Side-chain changes in a minibinder against the mercuric resistance operon regulatory protein

The binder covered a largely helical surface of the mercuric resistance operon regulatory protein, where tyrosines and a histidine lay among charged side chains. All structures and changes in binding were computed, not measured.

Target sequence: MAASAMTISRLAATAGVHVETVRYYQRRGLLSEPERPMGSVRRYGPDDVGRLQFIRRAQAMGFSLDEIVGLLEVRGQRACEETRQLTERKLAEVRRRLGELRQLEADLEHLVDECRHVVTGAPCPTLDLLAQPAEKKKRVSGF

Starting 68-residue binder: PFSVEEQFKGLTREQLMEMYSHLKEDLMAAMRRRRRRGGSRRDDEELEDYLDRLRNFGADLAEYFASQ

This is the structural model for those sequences.
Amino acid sequence: MAASAMTISRLAATAGVHVETVRYYQRRGLLSEPERPMGSVRRYGPDDVGRLQFIRRAQAMGFSLDEIVGLLEVRGQRACEETRQLTERKLAEVRRRLGELRQLEADLEHLVDECRHVVTGAPCPTLDLLAQPAEKKKRVSGF
Amino acid sequence: PFSVEEQFKGLTREQLMEMYSHLKEDLMAAMRRRRRRGGSRRDDEELEDYLDRLRNFGADLAEYFASQ
């Protein structure tokens, strides 16, 4: 059997968010606000769950709510191109940050290795590297 | 369970405070309705719901802001 219509509290629970978050999405135009029957409460269905999950996944990917409004408002051919451009920019940002983290990882690995080989009172290469300007950091990568 | 970081990811401090302000406004409106209507069972249940939501949302906001 298909699930019965659910309250806003049940809808919010499906995505692990507060009711306030669902209502905020409604105010921003990201989710529909169903008609309120006389003397009753608004009811939500599976389409609302799917849309809420879409919004949450897009936020997890780093899209702002304004970007998500744009994704939802434009459909068809033009929407696909705009979505591709936004997604490409986000991908480039993620790749840049991954590259920075990989460089940091490599630098730390070298510094750990250098400190392990210092068994006497000789100067610590880690301190020398940290004291040098960024231009000389290429030597650390060459070690 | 969803952590407060996961719940609020992608939302700014200003947006979160706006959501909190709206909830407070809704609570105040519910209190005024209850006073006008003499406090029916339905009005009492509505007020309790807003109080619970304010308490829970406020606690999660406090936890989130402390972690930032």
């Amino acid at each position: 059997m298909a699930a019965s219509a659910m309250t806003i509290s049940r809808l919010a629970a499906t995505a692990g968010v507060h009711v306030e978050t669902v209502r905020y999405y409604q105010r921003r135009g990201l989710l529909s606000e169903p008609e309120r029957p006389m003397g009753s409460v608004r009811r939500y269905g599976p389409d609302d769950v799917g849309r809420l999950q879409f919004i949450r996944r897009a936020q997890a990917m780093g899209f702002s709510l304004d970007e998500i409004v744009g994704l939802l408002e434009v459909r068809g051919q033009r929407a696909c191109e705009e979505t591709r451009q936004l997604t490409e920019r986000k991908l480039a940002e993620v790749r840049r940050r991954l590259g920075e983290l990989r460089q940091l990882e490599a630098d730390l690995e070298h510094l750990v290795d250098e400190c392990r080989h210092v068994v006497t009172g000789a100067p610590c290469p880690t301190l020398d590297l940290l004291a040098q300007p960024a231009e000389k950091k290429k030597r650390v990568s060459g070690f | 369970p969803f952590s407060v970081e996961e719940q609020f990811k992608g939302l700014t401090r200003e947006q979160l405070m706006e959501m909190y302000s709206h909830l407070k406004e809704d609570l105040m409106a519910a209190m005024r309705r209850r006073r006008r209507r003499g406090g029916s069972r339905r009005d009492d249940e509505e007020l309790e719901d807003y109080l619970d939501r304010l308490r829970n949302f406020g606690a999660d906001l406090a936890e989130y802001f402390a972690s930032q």

Each candidate was built on the baseline, the best design so far, and compared with it. Changes refer to binder positions.

Under L to F at position 11 and D to T at position 44, predicted affinity moved sharply upward. In the loop after the first helix, leucine had only grazed the target, whereas phenylalanine packed against target T21, Y24, Y25, Q59 and L65. Binder E18 also gained a hydrogen bond to target Y24. Position 44 made no steady contact either way, so the larger ring was the likelier cause. Both changes entered the baseline.

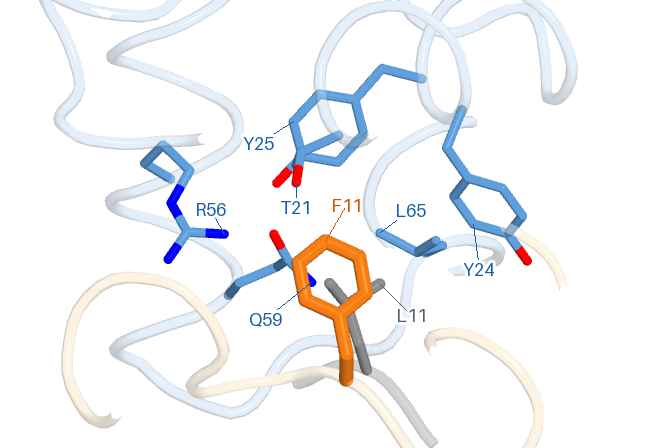
L to F at position 11 by target T21, Y24, Y25, Q59 and L65, with the old side chain gray, the new orange and the target blue. Only one of the repeated predictions is pictured each time, with dashes for its possible hydrogen bonds; the text counts only contacts that most of the models share.

The candidate with F to D at position 11 and R to W at position 42 greatly underperformed the baseline in predicted binding and had no reliable placement. Binder R42 had merely sat near target R36, a like charge. Replacing the well-packed F11 ring with a carboxylate was probably the costlier change.

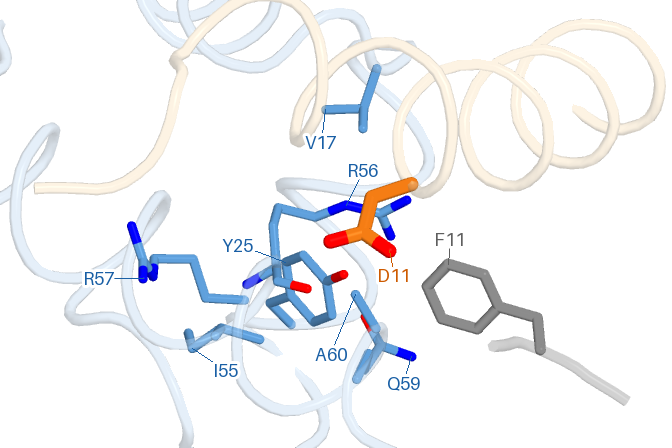
F to D at position 11, overlaid on the baseline pose, near target Y25, R56 and Q59.

With E to V at position 18 and D to W at position 26, the design became a far weaker predicted binder, its position uncertain. These second-helix acids had supplied a hydrogen bond to target Y24 and salt bridges to target R23 and R27, which neither replacement could reproduce.

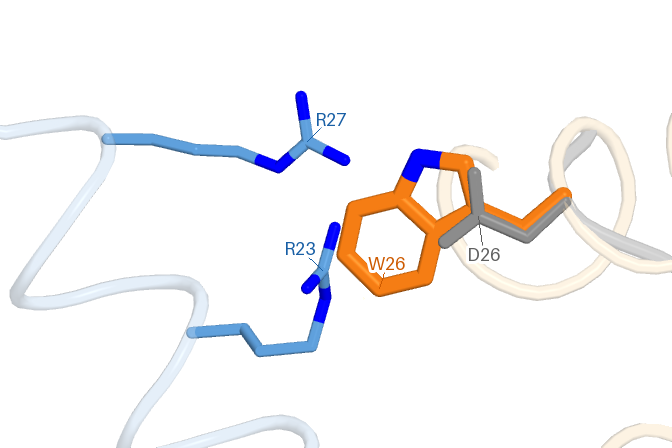
D to W at position 26, overlaid on the baseline pose, beside target R23 and R27.

Under Q to I at position 15 and M to S at position 19, computed affinity fell steeply, and no convincing complex emerged. Both original residues had packed against target Y24 from the second helix, and the shorter replacements may have left that ring poorly covered.

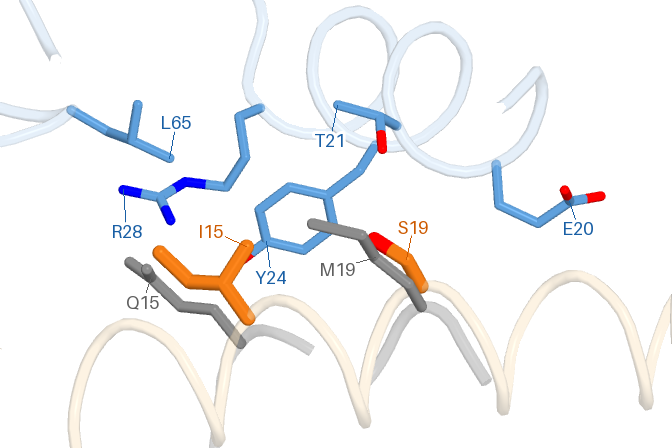
Q to I at position 15 and M to S at position 19, overlaid on the baseline pose, around target T21 and Y24.

Modelled binding with F to V at position 11 and F to L at position 57 fell far short of the baseline, without a dependable pose. Binder F57, in the third helix, had rested on target H18 and E20. Both replacements stayed nonpolar, suggesting that size or flatness mattered at one or both sites.

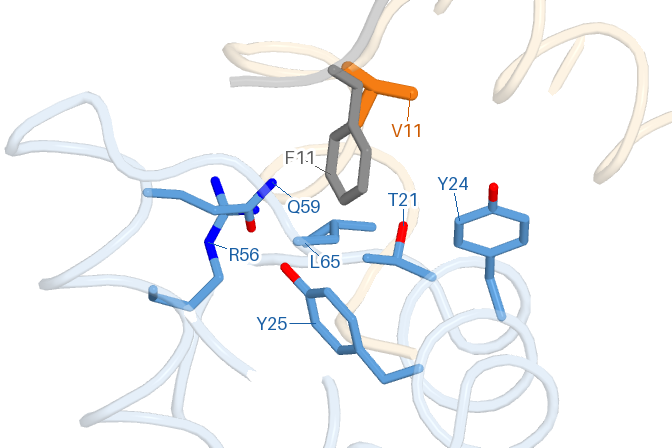
F to V at position 11, overlaid on the baseline pose, among target T21, Y25 and L65.

Swapping E to D at position 6 and F to A at position 11 gave a much weaker predicted binder that could not be placed confidently. Binder E6 had shared a backbone hydrogen bond with target R56, which aspartate might have preserved. Alanine could hardly fill the space left by phenylalanine.

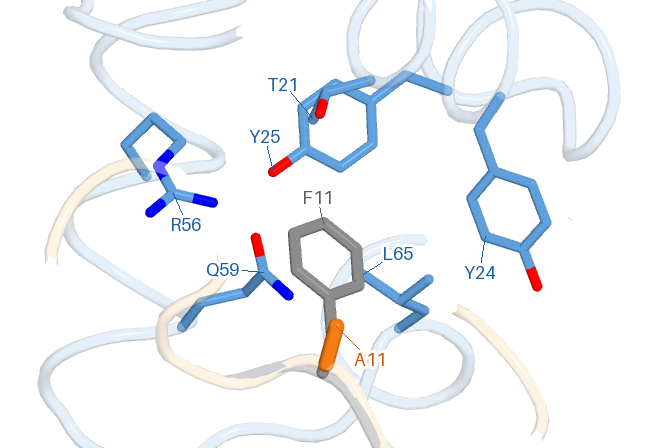
F to A at position 11, overlaid on the baseline pose, among target T21, Y25 and L65.

Under E to R at position 18 and D to T at position 60, expected affinity moved downward. Arginine still lay against target Y24, and threonine, in the third helix, against target H18, but each lost its predecessor's hydrogen bond. Packing alone apparently did not compensate.

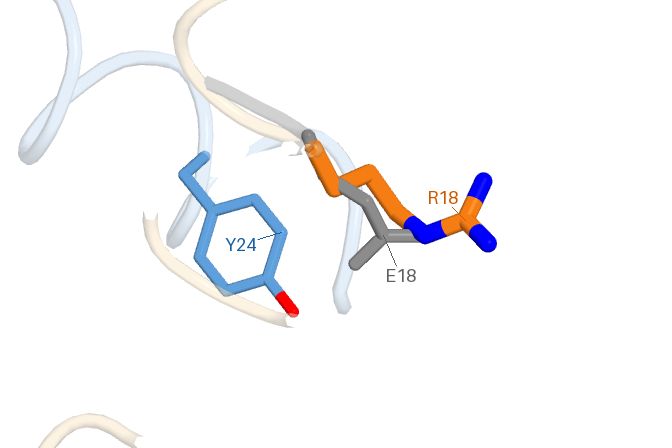
E to R at position 18 beside target Y24.

The candidate with K to A at position 9 and Q to T at position 15 trailed the baseline in computed binding. Loop position 9 remained marginal, and threonine still touched target Y24. However, binder E18 lost contact with that tyrosine and binder D26 lost its salt bridge to target R27, suggesting a shift of the second helix.

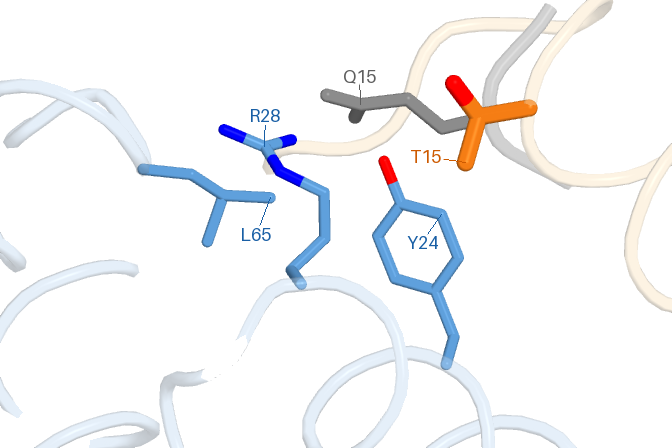
Q to T at position 15 near target Y24, R28 and L65.

With F to A at position 11 and R to Y at position 42, the design ended up a far weaker predicted binder, lacking a trustworthy pose. Removing the like charge near target R36 did not offset the apparent cost of losing the ring, which had now accompanied a large drop with different partner changes.

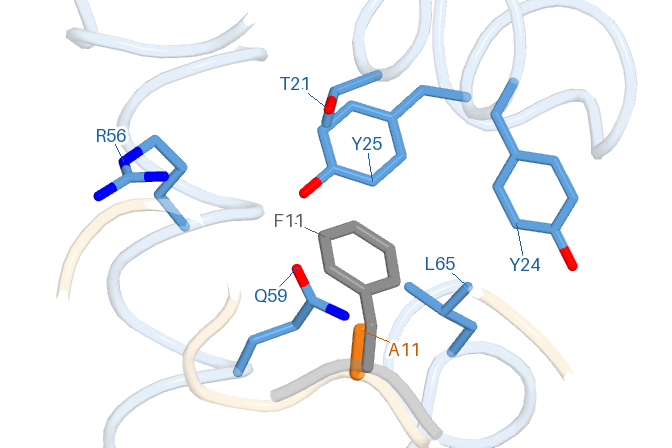
F to A at position 11 near target T21, Y24, Y25 and L65.

Under G to S at position 10 and Q to L at position 15, modelled affinity dropped sharply and the binding mode was unresolved. Binder G10 had formed a backbone hydrogen bond with target Q59, possibly using a loop shape that favored glycine. Leucine also removed a polar group beside target Y24.

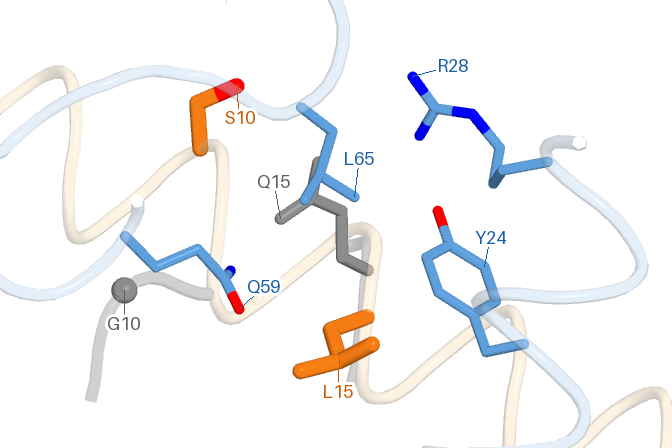
G to S at position 10 and Q to L at position 15, overlaid on the baseline pose, near target Q59 and Y24.

Predicted binding with R to K at position 53 and F to W at position 57 lagged far behind the baseline, with no credible arrangement. Binder R53 had packed on target V19 and E20 and formed a salt bridge with the latter. Lysine kept the charge, so crowding by tryptophan near target H18 was plausible, though untested alone.

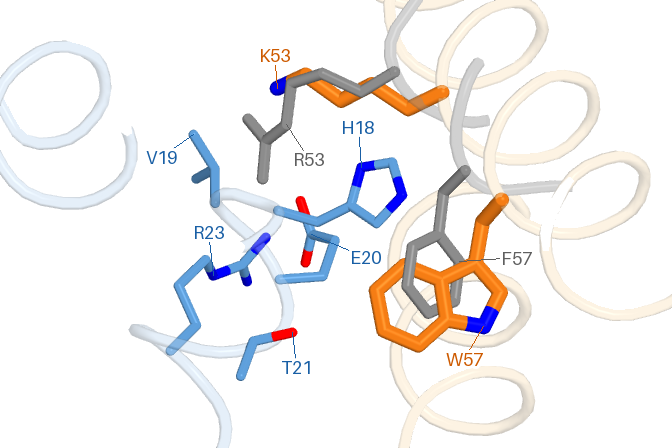
R to K at position 53 and F to W at position 57 near target H18, V19 and E20.

Swapping K to P at position 9 and R to T at position 53 left a much weaker computed binder with no settled position. Lysine had contributed little contact, but proline may have distorted the loop leading to binder F11. Threonine also gave up the charge pairing with target E20.

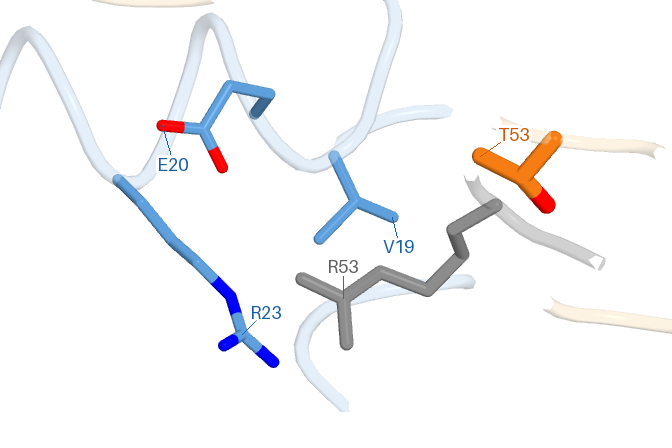
R to T at position 53 near target V19, E20 and R23.

Under K to F at position 9 and Q to E at position 15, predicted affinity moved upward. Phenylalanine packed against target R56, Q59 and A60, which lysine had only brushed. Glutamate kept contact with target Y24, reached L65 and formed a salt bridge with R28. Either gain may have outweighed binder F11 losing its packing on target Y24. Both changes were carried forward.

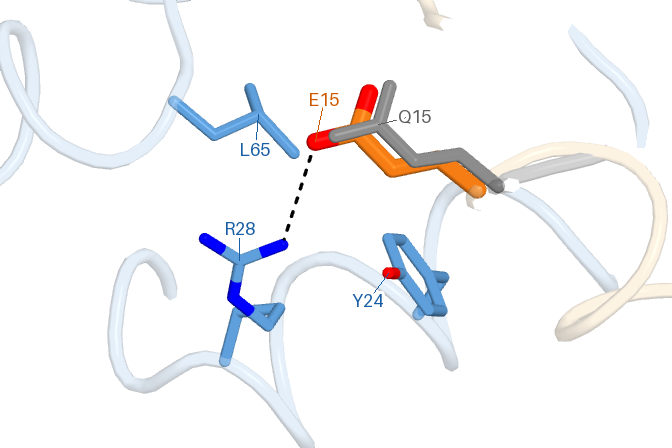
Q to E at position 15 beside target Y24, R28 and L65.

The candidate with R to Q at position 53 and N to E at position 56 outperformed the baseline in modelled binding and replaced it. Glutamine gave up arginine's packing and salt bridge but hydrogen-bonded to target R23, plausibly relieving repulsion there. Position 56 still only skimmed target H18. Binder D26 lost its salt bridge to target R23 and lay near the like-charged target E20, so the contacts explained the gain only partly.

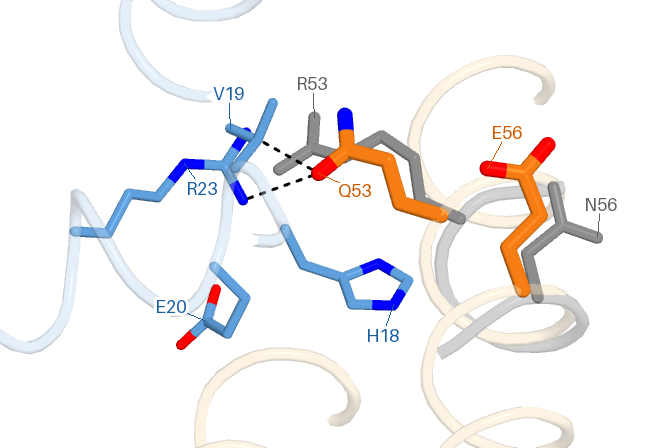
R to Q at position 53 and N to E at position 56 near target H18, E20 and R23.

With F to W at position 2 and D to Y at position 60, the design became a far weaker predicted binder and could not be reliably positioned. Binder F2, near the chain's start, had covered target A15 and G16, while binder D60 had hydrogen-bonded to target H18. Either bulkier replacement may have fitted poorly.

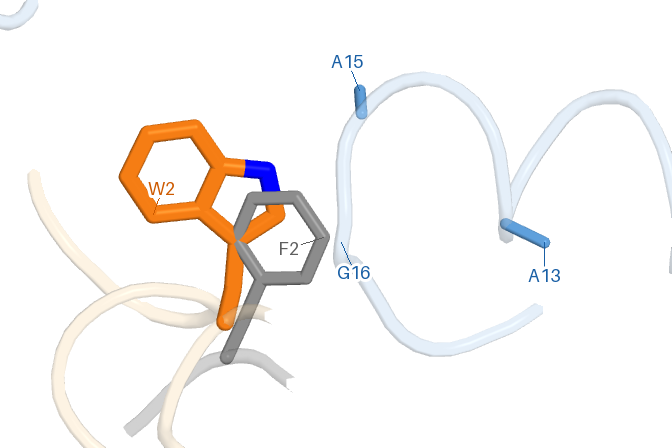
F to W at position 2, overlaid on the baseline pose, by target A13, A15 and G16.

Under E to K at position 15 and F to L at position 57, computed affinity plunged, leaving the pose in doubt. Lysine would have set a positive charge against target R28 in place of a salt bridge, while leucine again removed the ring from target H18 and E20.

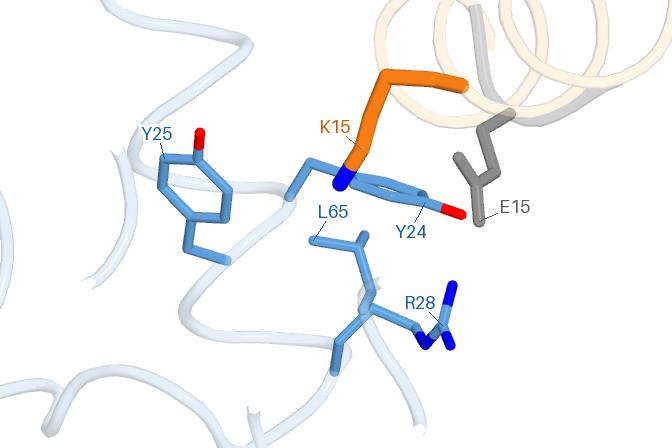
E to K at position 15, overlaid on the baseline pose, near target Y24 and R28.

The candidate with F to Y at position 2 and H to E at position 22 underperformed the baseline in predicted binding. Tyrosine kept contact with target G16 but lost A15. In the second helix, glutamate traded histidine's hydrogen bond to target R27 for a salt bridge and added packing on Y24, but lay near target E20. Repulsion or the lost packing may have outweighed those gains.

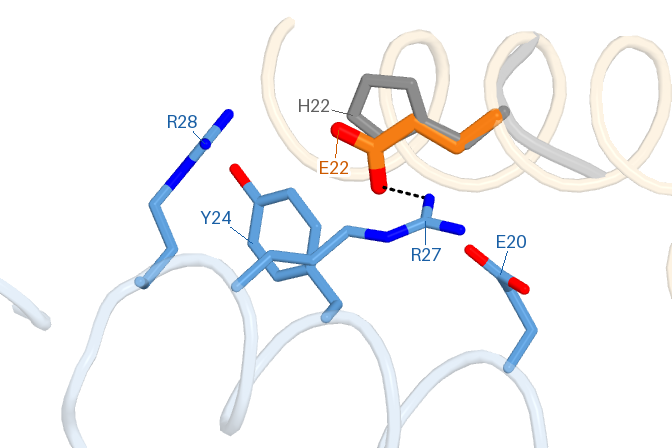
H to E at position 22 near target E20, Y24 and R27.

The best design carried F9, F11, E15, T44, Q53 and E56. It had a confidently modelled interface and far stronger predicted binding than the start.

Final sequence: PFSVEEQFFGFTREELMEMYSHLKEDLMAAMRRRRRRGGSRRDTEELEDYLDQLREFGADLAEYFASQ

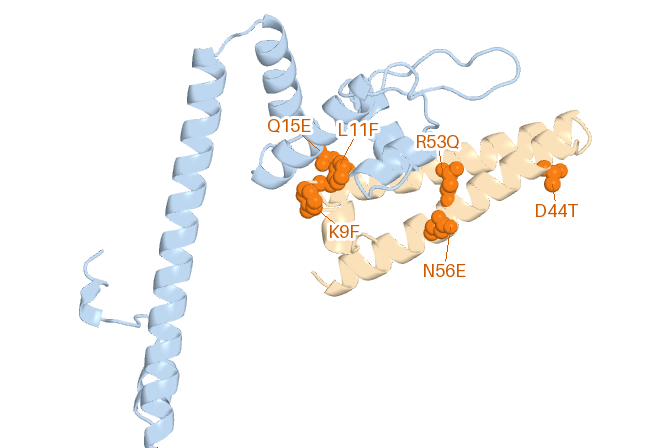
The final complex, target pale blue and binder pale orange, with side chains that differ from the start as orange spheres.

Because changes came in pairs, individual contributions remained inferences. The predictions most consistently favored phenylalanine at binder position 11, against target T21, Y25, Q59 and L65, ideally with G10 and another phenylalanine at position 9. Along the second helix, they favored E15 opposite target R28, with E18 and M19 against target Y24. In the third, they favored neutral, polar Q53 by target R23, and F57 and hydrogen-bonding D60 at target H18. Binder F2 and H22 were best retained. The predictions argued against small or charged residues at position 11, resizing the ring at 57, proline in the loop, and placing like charges beside target R28 or, less clearly, E20.